The binding site on this TIGR02569 family protein from Corynebacterium poses a mixed chemical problem. A binder must cover small nonpolar patches while accommodating charged side chains and exposed loop backbone, which are costly to bury without polar partners.

Target sequence: MAIIPGHVLTSFNAEGAPLQPLGPAWDNGVRCGTIAIGSAPSHTKWSAGVREKLHVEGLRIARPVRSFDGRLVVGGYRASDFIDGLPQARIDEAVAAALRLDDALAEAKVEVPRLDNDTVFARADRAVWEEHTVGPHGQAVHMDFLGTCVFSGSLPPAITDIVPPVFPRPRGFSAALVLIDGLLAGAVDEGVLERWSHVPDIGFLCERALDYREMVAVQLGNTKSNESSIFESVRALLVS

The starting design is a helical minibinder of 78 residues: MEEIRKILDKIYSLIEEVRDKFESGNDEGIEEIYEEIMEKYREFKDFGDEDYIRYVRYLFQEFIIFVAEQKEKMKKKK

Co-folded model of the target and the binder:
Amino acid sequence: MAIIPGHVLTSFNAEGAPLQPLGPAWDNGVRCGTIAIGSAPSHTKWSAGVREKLHVEGLRIARPVRSFDGRLVVGGYRASDFIDGLPQARIDEAVAAALRLDDALAEAKVEVPRLDNDTVFARADRAVWEEHTVGPHGQAVHMDFLGTCVFSGSLPPAITDIVPPVFPRPRGFSAALVLIDGLLAGAVDEGVLERWSHVPDIGFLCERALDYREMVAVQLGNTKSNESSIFESVRALLVS
Amino acid sequence: MEEIRKILDKIYSLIEEVRDKFESGNDEGIEEIYEEIMEKYREFKDFGDEDYIRYVRYLFQEFIIFVAEQKEKMKKKK
């Protein structure tokens, strides 16, 4: 269980509540009563600003929680309203919700933040789009929708965070990442690609998403043959 | 760093062990392996590079989703 400093708990008015460990959708943080507390990544303030205001039909979004003195980040930690749910292999529902999220982000004209982006993820993001023009309708998208997604019964999907790209991306890229992540996880069969083949440019977007994940995996992942095999297998499914 | 890489390699190995177990229809010991992954991740998180922390978190979420699907499949067969 992550140890949260006492002054952080005090700042988010979470002293005295039992601490319950949370999984990776919550950055392996802790639940304290009605809130979740976890590490604050560099995009925390941008994400909080978006999640505070954005409403998307069919998608629950964890709202940011400020400290008693109004701060979003305390001691390297952030807080959000806790949303009941666990990760599940409900990939088609996640794809649909990601498409709605992209629509809402475009409608609200949410801008991509300018962050210090010298990470492996930022470099892969830039690289897979370097030879492609995004066009005048580039927008903010969620680079890790499935990674932040939880489900509870018949309730709509929920996301705990929104992770920005380094530059505006095409409508639907959030959903392409969900499709690719679902396939890479072994959580859905190849039939998912046909079911969503009507989404504009989805084949091309999935190629960008797969290259992105593969570039990151080459740098950070297990270099054993098994990992290379899964990327090769998924790429074969994307035969244009 | 070499020590960080050893922890990562252990995490990756444990994840693959669970995948192999489910592919062979074996769900014994899954919870124990999951707890071991969590303990290794907590060790790693305090000293790990931001890139590796983010990547391991990504892999862990995918792993949980996979396990949830496999458990649902086994439930329906019972």

All structures and binding effects described here are computed predictions, not laboratory measurements. Each candidate makes one or more swaps in the baseline, the best design so far. Swaps and helix numbers refer to the binder, and the residues they contact belong to the target.

## Candidate E16N/F66R

Binder Glu16 in helix 1 has no stable contact, while Phe66 in helix 3 rests against target Gly186. With E16N and F66R in place, the binder is predicted to fall far below the baseline. The new residues only graze Ser225 and Ala185, respectively, and hydrogen bonds to target Asp181 and Leu146 disappear elsewhere, suggesting a wider disturbance.

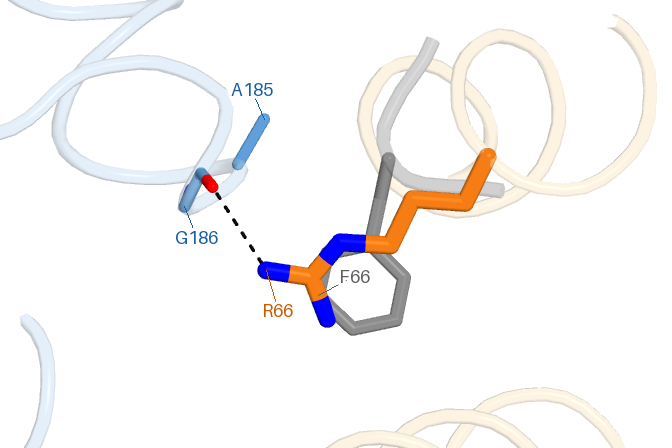
F66R beside target Ala185 and Gly186, with the old side chain gray, the new one orange and target residues blue. Dashes in these pictures mark polar contacts in a single prediction; the text follows the consensus of the predictions, so the two can differ.

## Candidate F60L

Binder Phe60 in helix 3 lies against target Pro24. In the modelled complex, F60L enhances affinity and becomes the baseline. Leucine touches the same proline, so the contacts do not explain the gain, although a smaller nonpolar group may fit more easily.

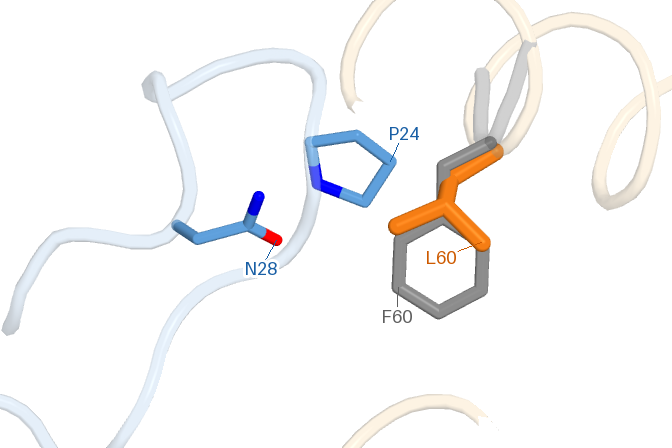
F60L beside target Pro24 and Asn28.

## Candidate Y12K/L60M/I65V/E69Y

Binder Tyr12 in helix 1 contacts target Leu220, Gly221 and Asn222. In helix 3, Leu60 meets Pro24, Ile65 covers Pro87 through Ala89 and Leu146, and Glu69 touches Ala89 and Ala187. According to the model, these four swaps likely enhance binding, and all are carried forward.

Lys12 hydrogen-bonds to the Gly221 backbone, Met60 keeps Pro24, and Val65 retains only Ala89. Tyr69 spreads across Ala89 and Gly186 through Val188. Its ring plausibly covers this loop better than a carboxylate, but no swap is isolated.

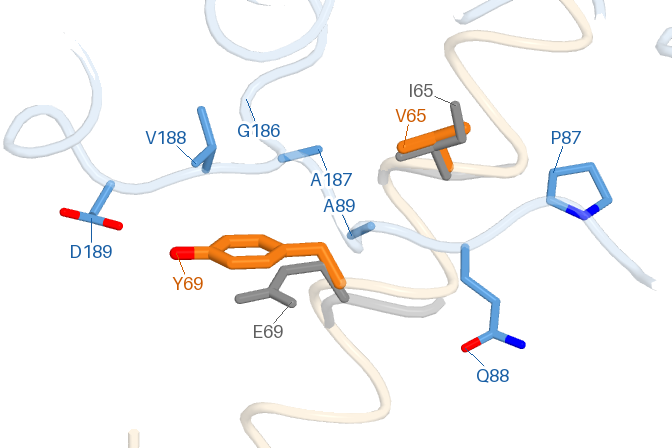
I65V and E69Y beside target Pro87 through Ala89 and Gly186 through Asp189.

## Candidate R42M/Y55F/M60D/Q61D

Binder Arg42 in helix 2 grazes target Met1. In helix 3, Tyr55 covers a patch including Phe121, Val216 and Leu220, Met60 meets Pro24, and Gln61 hydrogen-bonds to the backbone of Ala25, Leu146, Gly147 and Cys149. The variant is predicted to be strongly affinity-lowering.

Met42 reaches Met1 and Ala2, but Phe55 covers less surface and Asp61 makes none of those hydrogen bonds. Burying two adjacent carboxylates against Pro24 is a likely cost.

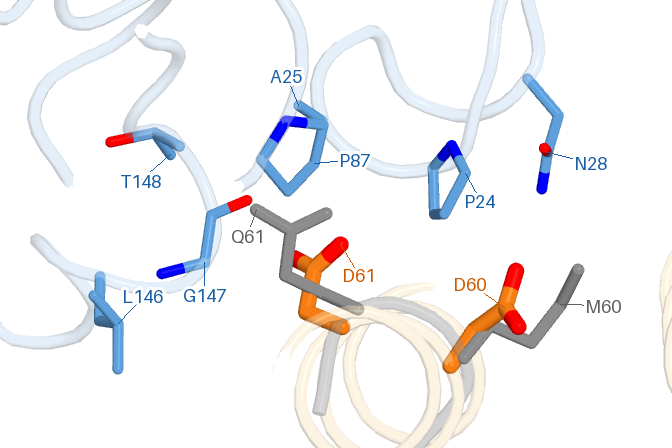
Q61D and M60D beside target Pro24, Ala25, Leu146 and Gly147.

## Candidate V65R

Binder Val65 touches only target Ala89. With V65R in place, predicted binding matches the baseline, so valine stays. Arginine adds hydrogen bonds to the backbone of Gln88, Leu146 and Cys149, perhaps offset by lost bonds from binder Arg57 and Tyr58.

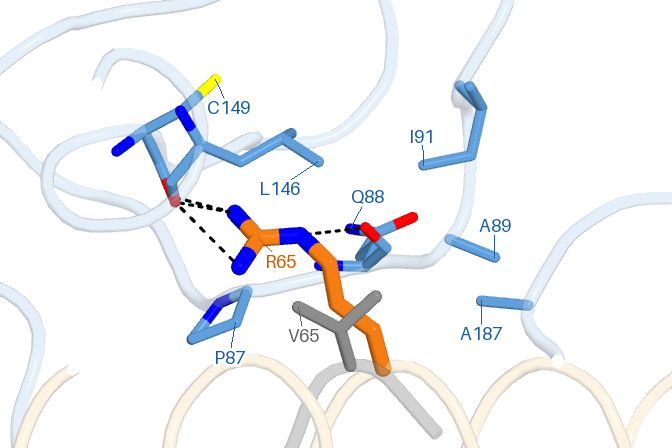
V65R beside target Gln88, Ala89, Leu146 and Cys149.

## Candidate E50R/M60R

In helix 3, binder Glu50 brushes target Ser42 and Met60 covers Pro24. Together, E50R and M60R reduce the computed affinity. Arg50 gains a salt bridge to Asp116, and Arg60 a hydrogen bond to Asn28. Placing charge against the nonpolar proline ring may outweigh both.

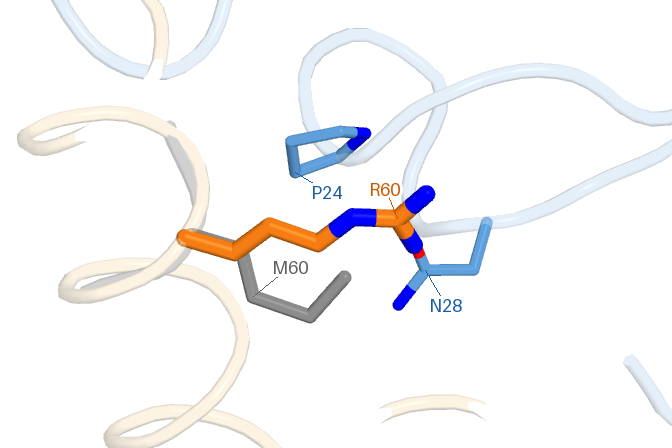
M60R beside target Pro24 and Asn28.

## Candidate Y58F/Q61N

Binder Tyr58 in helix 3 hydrogen-bonds to target Asp181 and leans on Arg213, while Gln61 bonds to several backbone groups. The model suggests that Y58F with Q61N has little effect on binding, and neither is kept. Phe58 retains Arg213, and the shorter Asn61 bonds only to Leu146, so the full hydrogen-bond network seems dispensable.

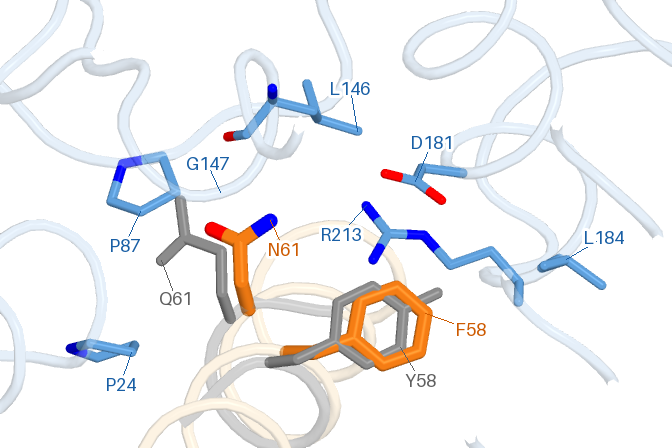
Q61N and Y58F beside target Leu146, Gly147, Asp181 and Arg213.

## Candidate Y52W/Y55I/R57K/I64W

Along helix 3, binder Tyr52 and Tyr55 share target Leu220, Arg57 forms a salt bridge with Asp144, and Ile64 spans Pro24 and Pro87. This combination is predicted to be affinity-lowering. Both tryptophans keep their predecessors' partners and Lys57 pairs with Asp27, but Ile55 loses Val216, Ala217 and Gly221. Reduced nonpolar coverage may contribute.

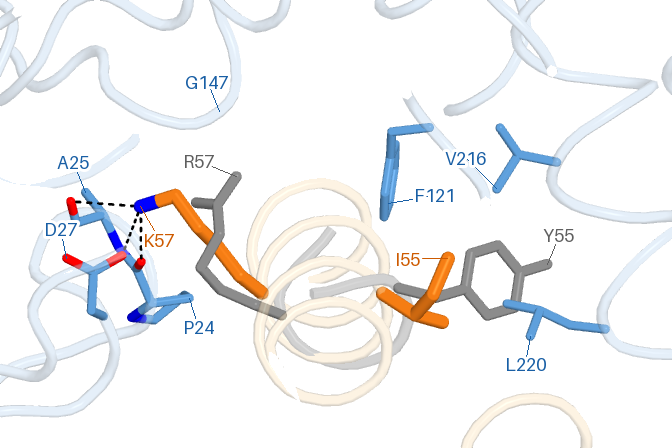
R57K and Y55I beside target Pro24, Asp27, Phe121 and Leu220.

## Candidate K45Q/Y52I/I64A/F66M

Binder Lys45 in helix 2 skims target Ser39, Tyr52 meets Leu220, Ile64 spans Pro24 and Pro87, and Phe66 touches Gly186. With these swaps, the modelled binder underperforms the baseline. Gln45 has no stable partner, Ile52 keeps Leu220, and Met66 shifts to Ala185. Ala64 no longer reaches Pro24, which may leave a packing gap.

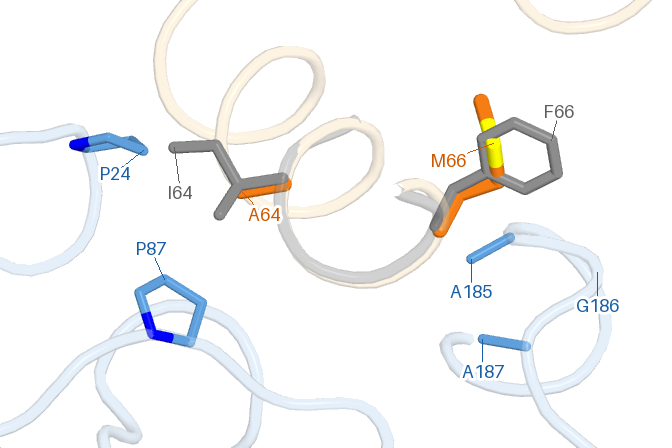
F66M and I64A beside target Pro24, Pro87, Ala185 and Gly186.

## Candidate Q61E

Binder Gln61 hydrogen-bonds to the backbone of target Ala25, Leu146, Gly147 and Cys149. In the modelled complex, Q61E is roughly affinity-neutral and is not adopted. Glutamate lacks the amide's hydrogen-bond donor and keeps only the Ala25 bond. The contacts leave this tolerance unexplained.

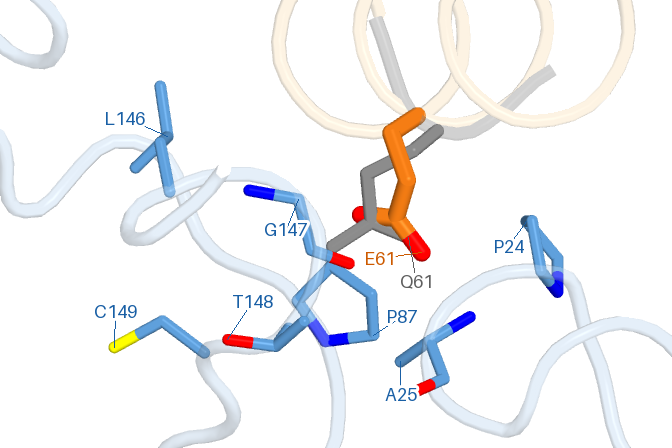
Q61E beside target Ala25, Leu146, Gly147 and Cys149.

## Candidate R54H/I64A

Binder Arg54 in helix 3 lies against target Phe121, and Ile64 bridges Pro24 and Pro87. By the model's account, R54H with I64A likely diminishes binding. His54 keeps Phe121, while Ala64 again loses Pro24. The repetition suggests that alanine is too small here, although it is not tested alone.

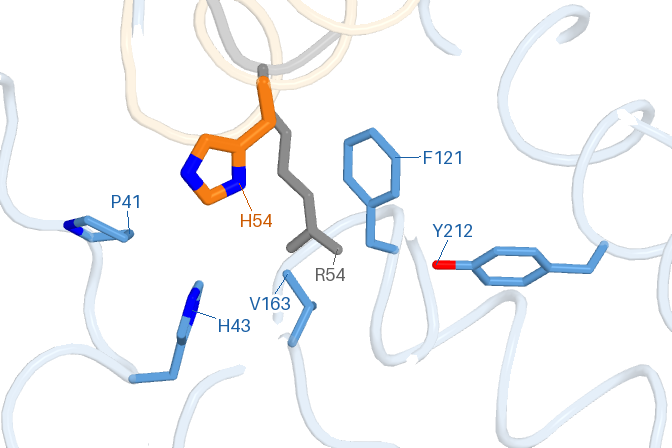
R54H beside target Phe121, Val163 and Tyr212.

## Candidate R19V

Binder Arg19 in helix 1 hydrogen-bonds to the backbone of target Ala185. R19V is predicted to be affinity-preserving, and the baseline stands. Valine makes no lasting contact, suggesting that this bond adds little.

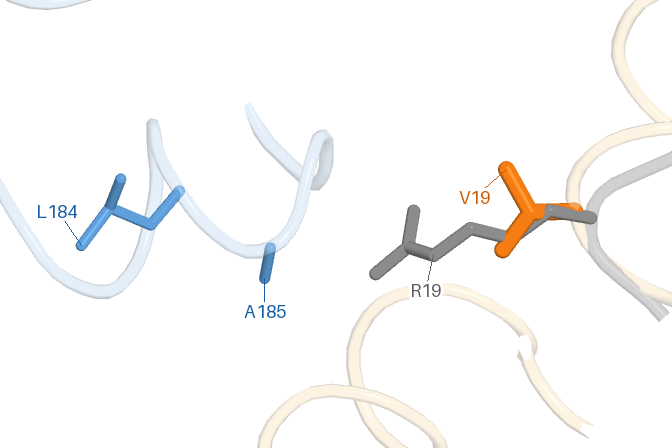
R19V beside target Leu184 and Ala185.

## Candidate R19I/R57E/I64M/V65K

Binder Arg19 bonds to target Ala185, Arg57 pairs with Asp144, Ile64 spans the two prolines, and Val65 touches Ala89. With all four swaps in place, the binder is expected to bind far more weakly than the baseline.

Glu57 and Met64 have no stable contacts, while Ile19 meets Pro136 and His137, indicating a displaced binder. Reversing the charge near target Asp27 and Asp144 is a plausible cause.

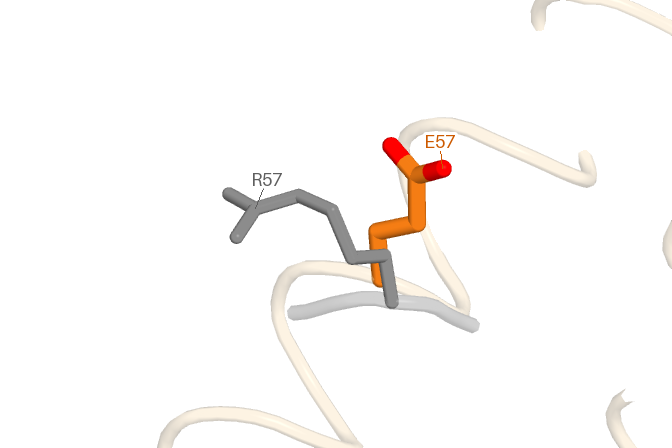
R57E with the old binder laid onto the new pose, and no target residue close enough to draw.

## Candidate Y69K

Binder Tyr69 covers target Ala89 and Gly186 through Val188. Y69K is approximately neutral for computed affinity, so tyrosine remains. Lysine touches only Ala89 and Ala187, which cautions against crediting the earlier four-swap gain to the aromatic ring.

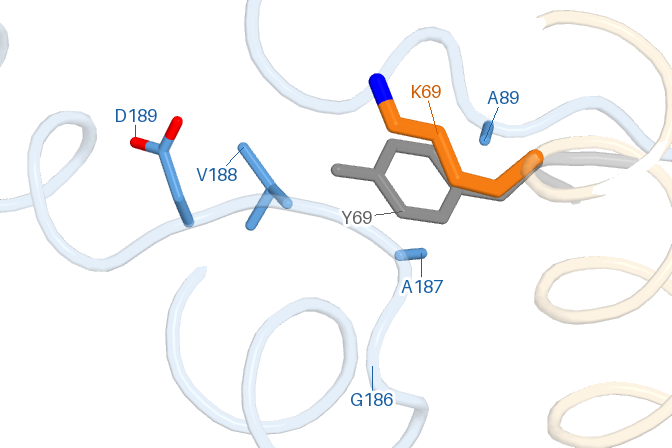
Y69K beside target Ala89 and Gly186 through Asp189.

## Candidate R57K/Y69L

Binder Arg57 engages target Asp144 and the backbone of Pro24 and Gly147, while Tyr69 covers the Ala187 loop. The model indicates that R57K with Y69L leaves binding about the same, and neither is retained. Leu69 keeps Ala89 and Ala187. Lys57 preserves the backbone bonds and pairs with Asp27, suggesting that either cation suits this acidic region.

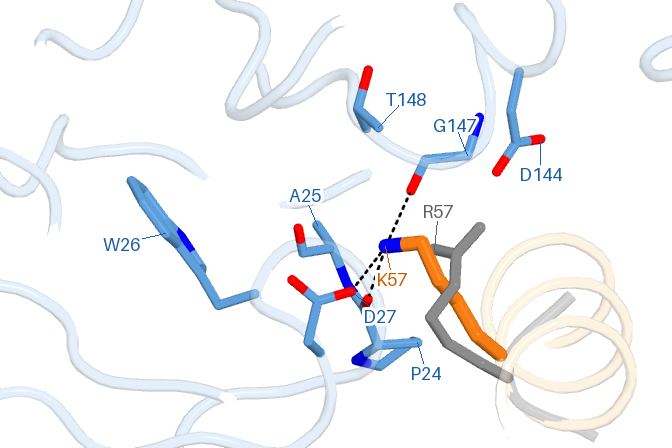
R57K beside target Pro24, Asp27, Asp144 and Gly147.

## Candidate R42F/F44L

In helix 2, binder Arg42 scarcely reaches target Met1, and Phe44 has no stable target contact. The pair is predicted to be affinity-enhancing and becomes the baseline.

Phe42 settles against Met1 and Ala2, while Leu44 stays off the interface. Binder Lys45 and Glu62 gain hydrogen bonds to target Ser39 and Ala185, respectively. Nonpolar packing at the target's N terminus may explain the gain, though Leu44 could act indirectly.

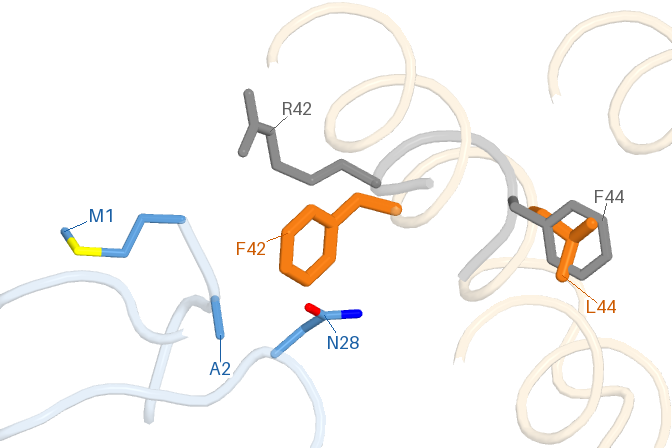
R42F and F44L with target Met1, Ala2 and Asn28.

## Candidate Y58P

Binder Tyr58 contacts target Asp181 and Arg213. With Y58P in place, the modelled binder appears to match the baseline, which is retained. Proline loses both partners and only brushes Asp144, again suggesting that the Asp181 hydrogen bond is dispensable. The tolerance is surprising because proline usually destabilizes helices.

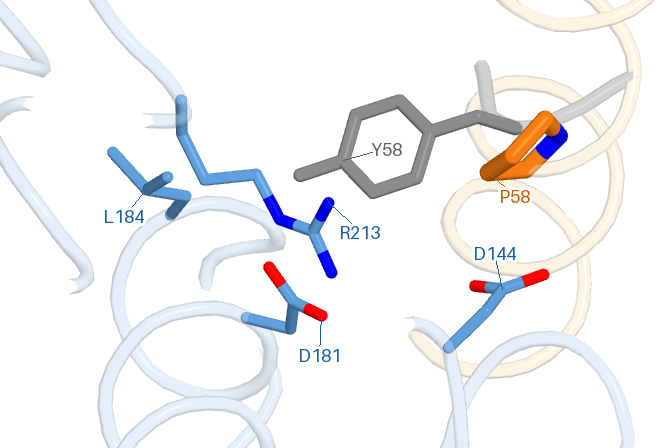
Y58P beside target Asp144, Asp181 and Arg213.

## Candidate Y41L/F66H

Binder Tyr41 in helix 2 rests on target Asn28, and Phe66 now lightly touches Ala185 through Ala187. In the modelled complex, Y41L with F66H reduces affinity. Leu41 keeps Asn28 and His66 bonds to the Ala185 backbone, but binder Lys45, Arg57 and Gln61 lose some hydrogen bonding, possibly through a shift in seating.

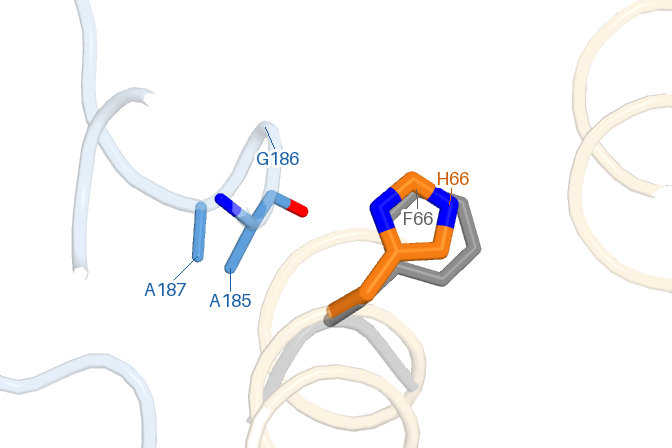
F66H beside target Ala185, Gly186 and Ala187.

## What the predictions favor

The best design comes from candidate R42F/F44L and is predicted to bind far better than the start. It carries Y12K, R42F, F44L, F60M, I65V and E69Y.

Final sequence: MEEIRKILDKIKSLIEEVRDKFESGNDEGIEEIYEEIMEKYFELKDFGDEDYIRYVRYLMQEFIVFVAYQKEKMKKKK

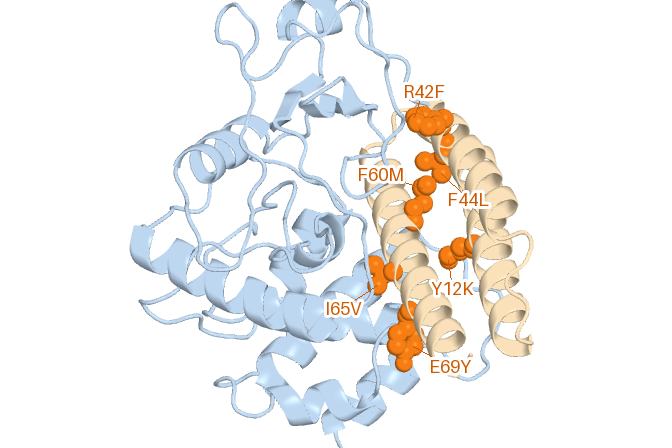
The final complex, with the target pale blue, the binder pale orange and side chains that differ from the start as orange spheres.

Helix 3 carries most of the interface. The predictions favor leucine or methionine at binder position 60 against target Pro24, isoleucine at 64 between Pro24 and Pro87, tyrosine at 55 over Val216 and Leu220, and a cation at 57 near Asp27 and Asp144. In helix 2, they favor binder Phe42 against the target's N terminus, accompanied by Leu44. Binder Gln61 is well connected, yet asparagine and glutamate are tolerated there, and positions 19, 58, 65 and 69 also accept quite different side chains.

The predictions disfavor candidates with charge at 60, an acid at 57, alanine at 64, or replacements for binder Tyr55 or Phe66. These cautions are inferences, because each comes from swaps made in combination. Overall, matching nonpolar surface and local charge appears a better guide than adding hydrogen bonds.